A phenylalanine on one of the target's helices stands out in the binding site, amid aliphatic side chains bordered by charged ones. The target was a histone family DNA-binding protein from Fibrobacterota, and the binder a 78-residue, three-helix miniprotein. All structures and outcomes described here were computed, not measured in a laboratory.

Target sequence: MSNTVTKREIVIEIANQTGLTQTEVKDIIEAFIEEISSILEANQTFEIRGFGTFYPKKRKPRPARNIHTGEVVPLRERMVPLFRYSGNLKDKINKALLGESPVTNVFDG

Starting binder sequence: QPSPTERVLRAARRAVQRIVERRAAQGRPVSPESEAELDELFSDAIEENRQSKEDNGELAIIALIGAMRILAADNARQ

The two are predicted to dock like this:
Amino acid sequence: MSNTVTKREIVIEIANQTGLTQTEVKDIIEAFIEEISSILEANQTFEIRGFGTFYPKKRKPRPARNIHTGEVVPLRERMVPLFRYSGNLKDKINKALLGESPVTNVFDG
Amino acid sequence: QPSPTERVLRAARRAVQRIVERRAAQGRPVSPESEAELDELFSDAIEENRQSKEDNGELAIIALIGAMRILAADNARQ
Repeated sequence: MSNTVTKREIVIEIANQTGLTQTEVKDIIEAFIEEISSILEANQTFEIRGFGTFYPKKRKPRPARNIHTGEVVPLRERMVPLFRYSGNLKDKINKALLGESPVTNVFDG
Repeated sequence: QPSPTERVLRAARRAVQRIVERRAAQGRPVSPESEAELDELFSDAIEENRQSKEDNGELAIIALIGAMRILAADNARQ
């Protein structure tokens, strides 16, 4: 089984859960994703409280080595899309995968 | 200029409107009651976002889920 869940698989799952057609679900999901892209293209951020924040970040020029030739080629100034998780999302993932509790104060009466 | 969350709400509203139009073309029109609920859902979400001091995309997620529930419930009544 693949460790990667695709957009197509999510569309099918949501359609099954909701009773909407795959086309209807796909239209909604694609509109959502495309608008996130557009927000980042405008150098803005998109926060989903409790989940995380999508934001663009500038990366400065730096030299890089071509692994095949060993030649140094410059990496130009560029923008990269990034995601910053919320503490809530981190806690949910840790609980699901490791059984960890977010509460660490063992002396709380 | 609209906030990031308002932009997502408006894009979602357009996508839902396309679904409504497609259902009508297929002989499965969304009821007038459900259309009113969809309109109110997005109008309320946009207004709530405009009154908020912080732009929180969760509002758009909640609206999308609500829209899907309205569309699914309308389909079941057909």

Each design was made by mutating the parent sequence, meaning the best binder up to that point, and was judged against it.

N56H+E58N changed the binder's loop residue Asn56, which lay against target Arg49 and hydrogen-bonded to its backbone, and Glu58, which grazed target Glu47, Ile48 and Arg49. Predicted binding was on par with that of the parent sequence, which was retained. His56 still bonded to Arg49, while Asn58 met Ile48 and bonded to the Arg49 backbone, apparently an even exchange.

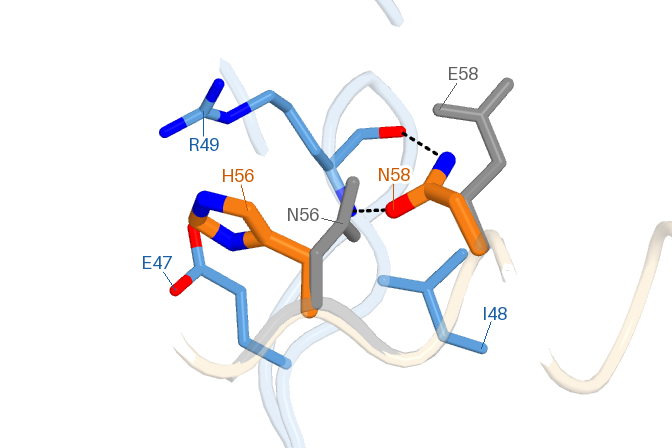
N56H+E58N with target Glu47, Ile48 and Arg49; old side chains are gray, new ones orange and target residues blue. Here and below, any dashes link polar atoms that lie close in one sampled model; the text follows the consensus of the predictions, so the two can differ.

M68E replaced a methionine in the binder's third helix that rested on target Leu20 and Ile28. The design ended up binding far worse in the prediction and was dropped. It could not be placed reliably on the target, probably because burying a carboxylate in a nonpolar patch is costly.

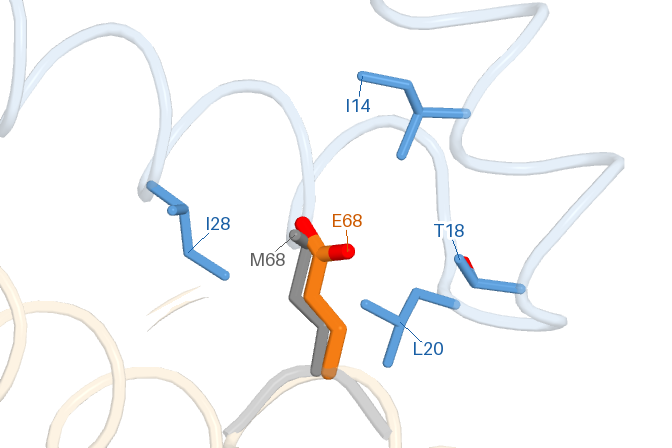
M68E with target Ile14, Thr18, Leu20 and Ile28.

A45L enlarged a second-helix alanine that had no lasting contact with the target. Predicted engagement intensified, and this design became the parent sequence. Leu45 also stayed off the interface, although binder Leu64 now reached target Ile28. The benefit may have been indirect, through the packing of the binder's own helices.

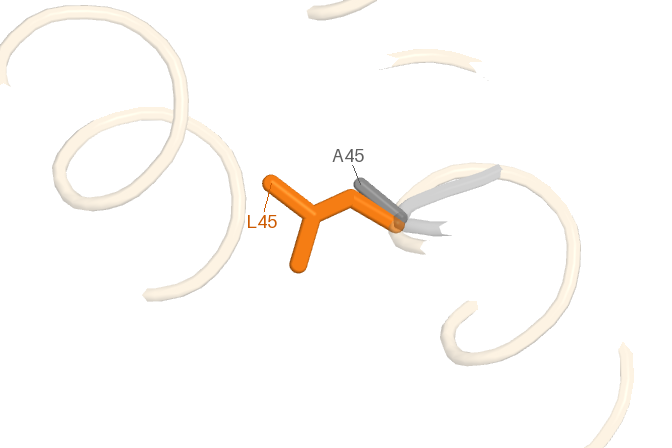
A45L, with no target residue near enough to be drawn.

G57M+L64Y altered two third-helix residues: Gly57, whose backbone hydrogen-bonded to that of target Glu47, and Leu64, which sat against target Ile28 and Phe32. Compared with the parent sequence, the design showed a large loss of computed affinity and was discarded. No dependable binding mode emerged. Either larger side chain could have crowded a close-fitting surface.

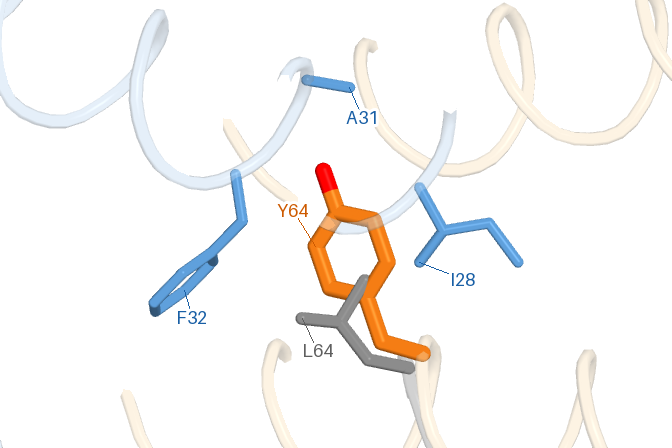
L64Y with target Ile28, Ala31 and Phe32.

S31A+N75A changed binder Ser31, a loop residue without a stable target partner, and third-helix Asn75, which brushed target Gly19. Predicted affinity stood far below that of the parent sequence, and neither mutation was kept. The modelled placement was uncertain, and such sparse original contacts did not explain the loss.

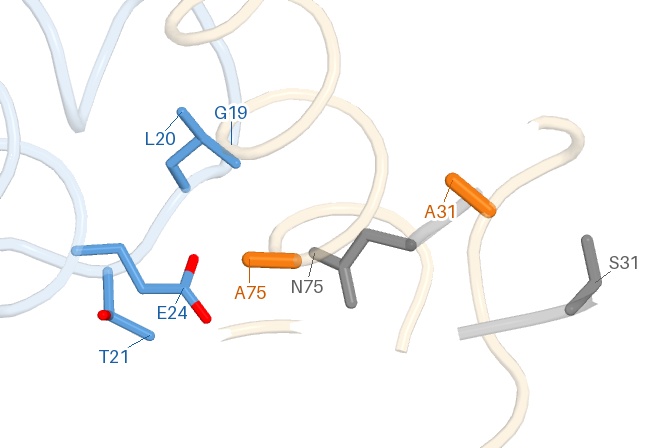
S31A+N75A laid onto the earlier design's pose, with target Gly19, Leu20, Thr21 and Glu24.

E48R+E54R reversed two binder charges, at second-helix Glu48, which had no steady partner on the target, and loop Glu54, which formed a salt bridge with target Arg49. The design was predicted to bind more tightly, and both mutations were carried forward. Arg54 paired with target Glu47 and lay against Arg49 despite their like charges, while Arg48 stayed off the interface. The new pairing plausibly helped, but neither mutation was tested alone.

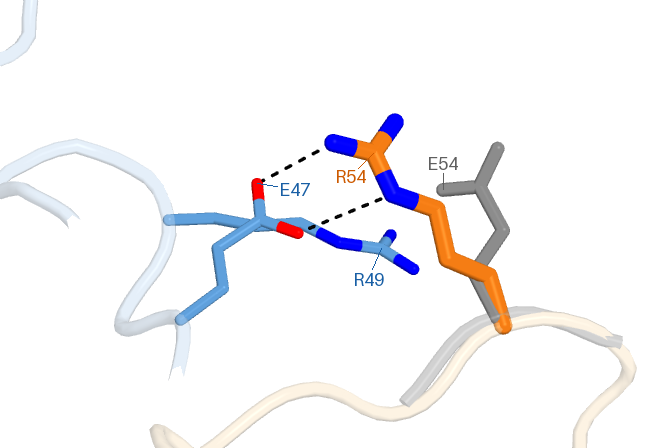
E54R with target Glu47 and Arg49.

I62M+M68L changed third-helix Ile62, which lacked a consistent target contact, and Met68, which rested on target Leu20 and Ile28. Modelled binding matched that of the parent sequence, which stayed in place. Leu68 only skimmed target Ile14, Leu20 and Ile28, but binder Leu71 settled onto Leu20, perhaps compensating for the shorter side chain.

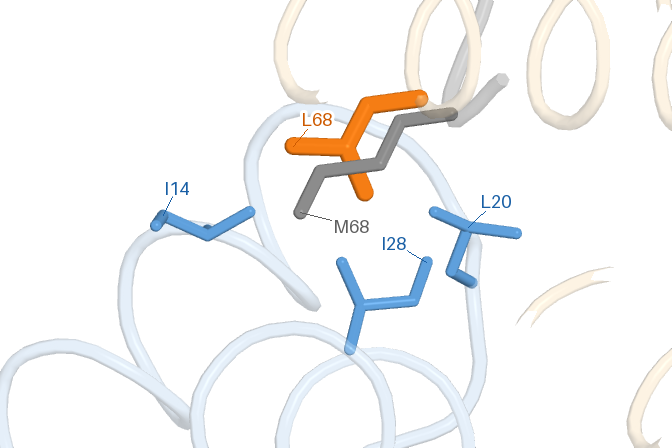
M68L with target Ile14, Leu20 and Ile28.

N75A alone removed a binder amide that by now hydrogen-bonded to the backbone of target Gly19. The design was expected to bind about as well as before and was not adopted. Ala75 held no lasting contact, so the bond seemed dispensable. The earlier S31A+N75A loss may therefore have involved Ser31, although the parent sequence had since changed.

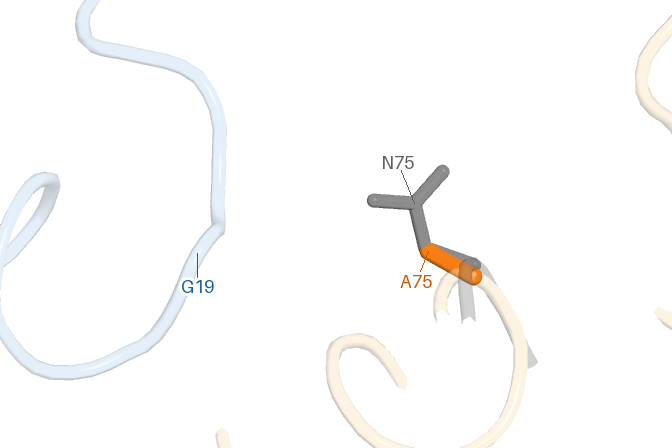
N75A with target Gly19.

P2Q+A11V replaced binder Pro2, which grazed target Gln44 from the N-terminal loop, and first-helix Ala11, which lay against target Glu35. Predicted engagement faded, and the pair was dropped. Gln2 had no stable partner, while Val11 touched target Ala31 as well as Glu35. A β-branched valine may have suited this snug helical position poorly, though losing the proline could also have mattered.

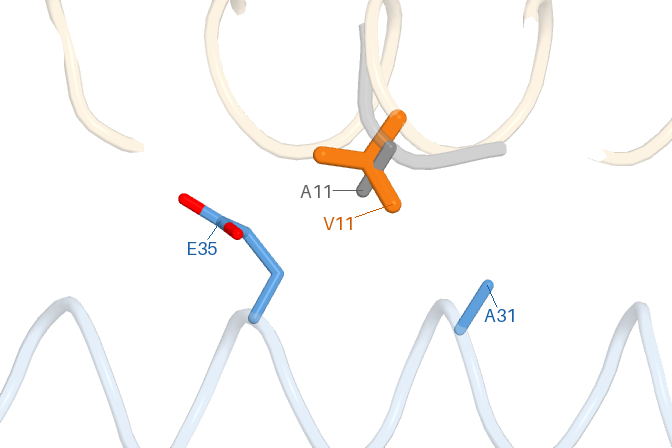
A11V with target Ala31 and Glu35.

D55R+M68F changed the binder's loop residue Asp55, in marginal contact with target Glu47 and Arg49, and Met68, on target Leu20 and Ile28. The design showed a loss of computed affinity and was set aside. Arg55 merely brushed Glu47, whereas Phe68 spread across target Ile14, Leu20, Val25 and Ile28. This broader contact did not explain the result; the rigid ring or the added positive charge near Arg49 might have been responsible.

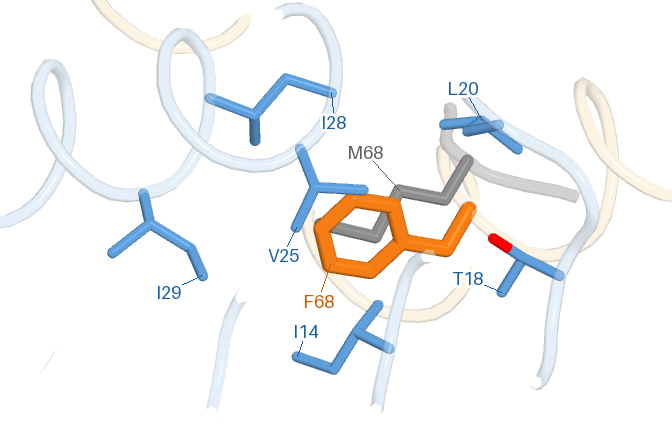
M68F with target Ile14, Thr18, Leu20, Val25, Ile28 and Ile29.

G57M+L64M placed methionines at binder Gly57, the backbone partner of target Glu47, and Leu64, the neighbour of target Ile28 and Phe32. Predicted affinity fell far below that of the parent sequence, which was retained. No trustworthy arrangement of the complex was found. Both designs containing G57M behaved this way, suggesting that glycine let the backbones approach, but both also changed position 64.

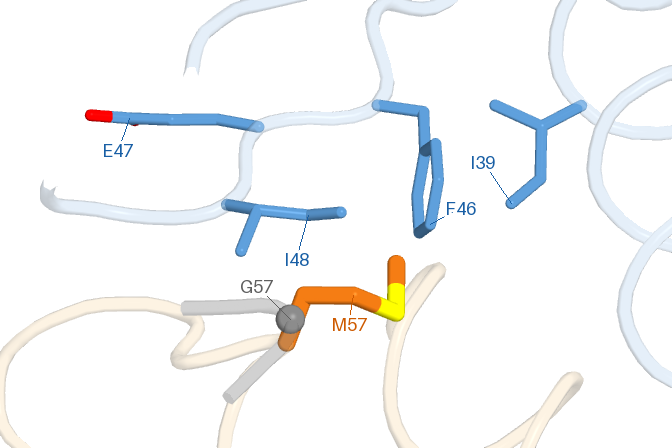
G57M with target Ile39, Phe46, Glu47 and Ile48.

I19S+L64F shortened first-helix Ile19, which leaned on target Glu24 and Ile28, and enlarged Leu64, on target Ile28 and Phe32. The design was predicted to bind far less tightly and was rejected. Ser19 lost Ile28, Phe64 traded Phe32 for target Ile29, and binder Arg28 lost its salt bridge to Glu24. Reduced nonpolar cover and an ill-fitting ring were both plausible causes.

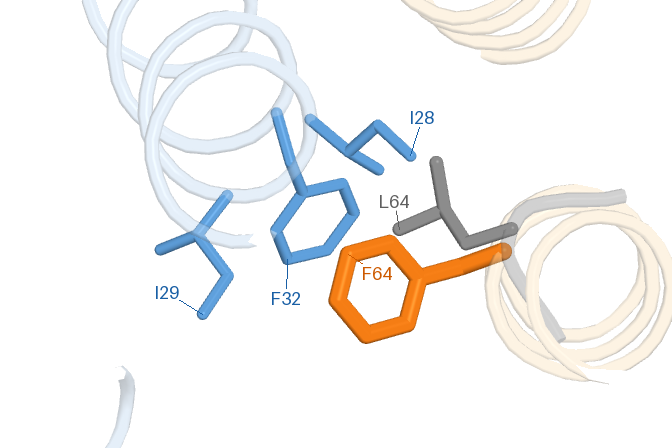
L64F with target Ile28, Ile29 and Phe32.

L64V+N75R changed binder Leu64, again on target Ile28 and Phe32, and Asn75, bonded to the backbone of target Gly19. Modelled binding was stronger, and the design became the parent sequence. Val64 kept both partners, while Arg75 kept the backbone bond and gained a salt bridge to target Glu24, which binder Arg28 released. Binder Ala15, Ala60 and Met68 newly reached target Ile28, Phe32 and Ile14, respectively. The smaller valine may have let the helices settle closer, but its effect could not be separated from the arginine's.

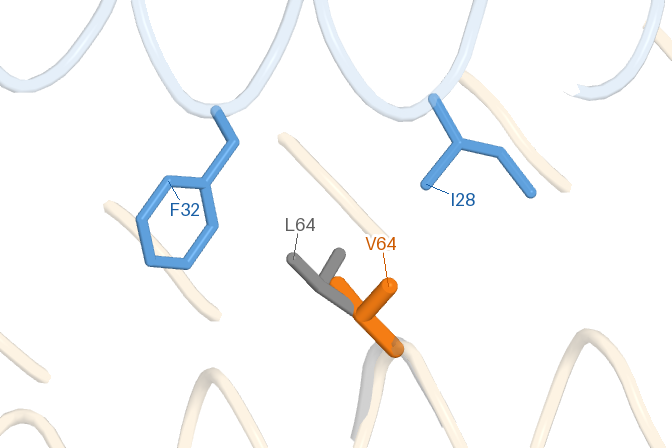
L64V with target Ile28 and Phe32.

P32D+N56D introduced aspartates at second-helix Pro32, which had no lasting target contact, and loop Asn56, which lay on target Arg49 and bonded to its backbone. The binder ended up with about the same predicted affinity, and the pair was not kept. Asp32 remained unengaged, and Asp56 reproduced the asparagine's contacts.

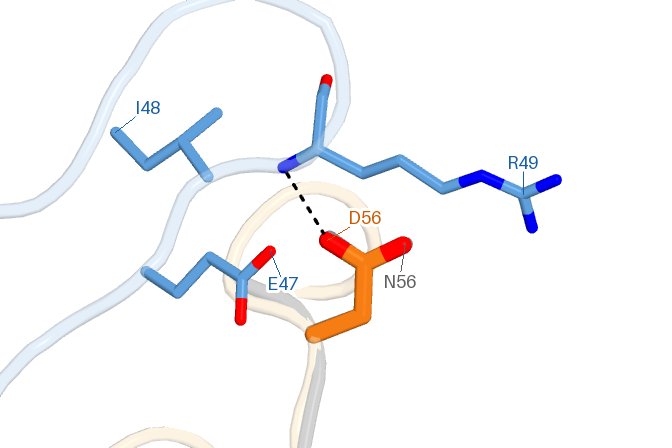
N56D, from P32D+N56D, with target Glu47, Ile48 and Arg49.

N56D was then made alone, at the same contact with target Arg49. Predicted engagement remained steady, leaving the parent sequence unchanged. Asp56 preserved the packing and backbone bond but formed no salt bridge, which may be why the complementary charge added nothing evident.

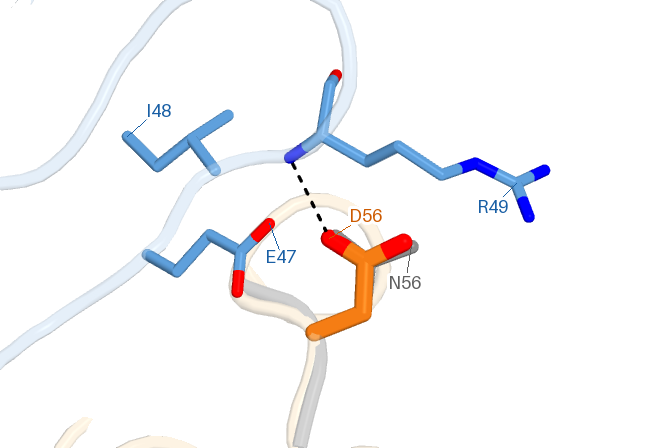
N56D with target Glu47, Ile48 and Arg49.

R54N+L71Q replaced binder Arg54, which paired with target Glu47 and lay against Arg49, and third-helix Leu71, which skimmed target Leu20 and Ile28. Relative to the parent sequence, the design showed a large loss of predicted affinity and was discarded. Asn54 disengaged, Gln71 remained peripheral, and binder Arg23 lost its salt bridge to target Glu24. The lost charge pairs probably mattered, although a polar residue beside the nonpolar patch may have contributed.

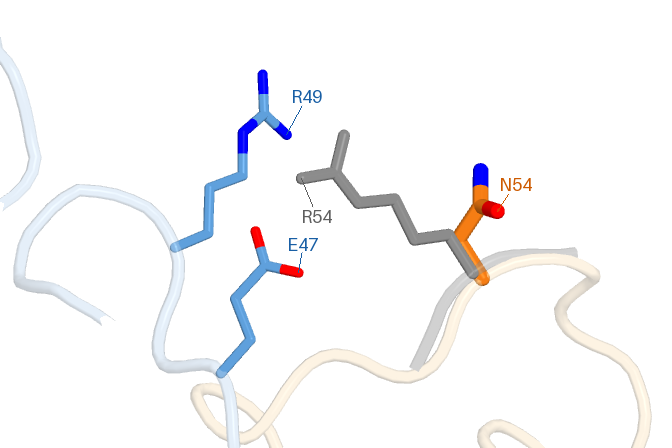
R54N with target Glu47 and Arg49.

The best design overall carried A45L+E48R+E54R+L64V+N75R. It was predicted to bind far better than the starting binder, with a confidently modelled interface.

Final binder sequence: QPSPTERVLRAARRAVQRIVERRAAQGRPVSPESEAELDELFSDLIERNRQSKRDNGELAIIAVIGAMRILAADRARQ

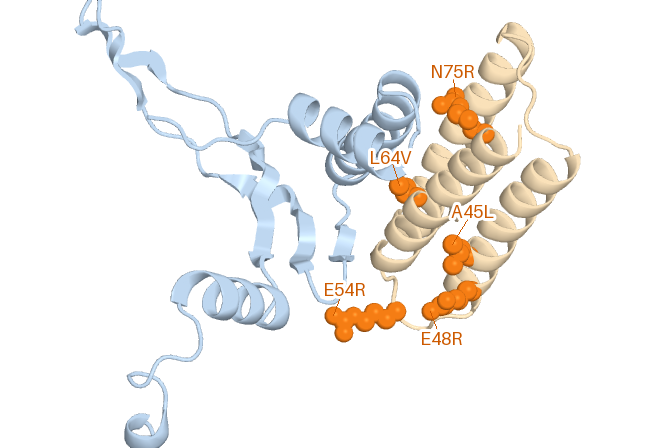
The final complex, with the target pale blue, the binder pale orange and side chains that differ from the start as orange spheres.

Taken together, the predictions favored a binder that covered target Ile28, Phe32 and their nonpolar neighbours with aliphatic side chains: Val8, Ile19, Ile61, a compact Val64, and methionine or leucine at position 68. Around this core they favored arginines facing the target's acids, with binder Arg7 on Glu35, Arg22 on Asp27, Arg23 and Arg75 on Glu24, and Arg54 on Glu47. Binder Gly57 supplied a backbone hydrogen bond, position 56 accepted several polar residues, and Leu45 helped from outside the interface. The clearest thing to avoid was a negative charge at binder position 68. On the weaker evidence of paired mutations, the predictions also disfavored bulk at position 57, aromatic rings at 64 or 68, valine at 11, and short polar replacements for Ile19 or Arg54.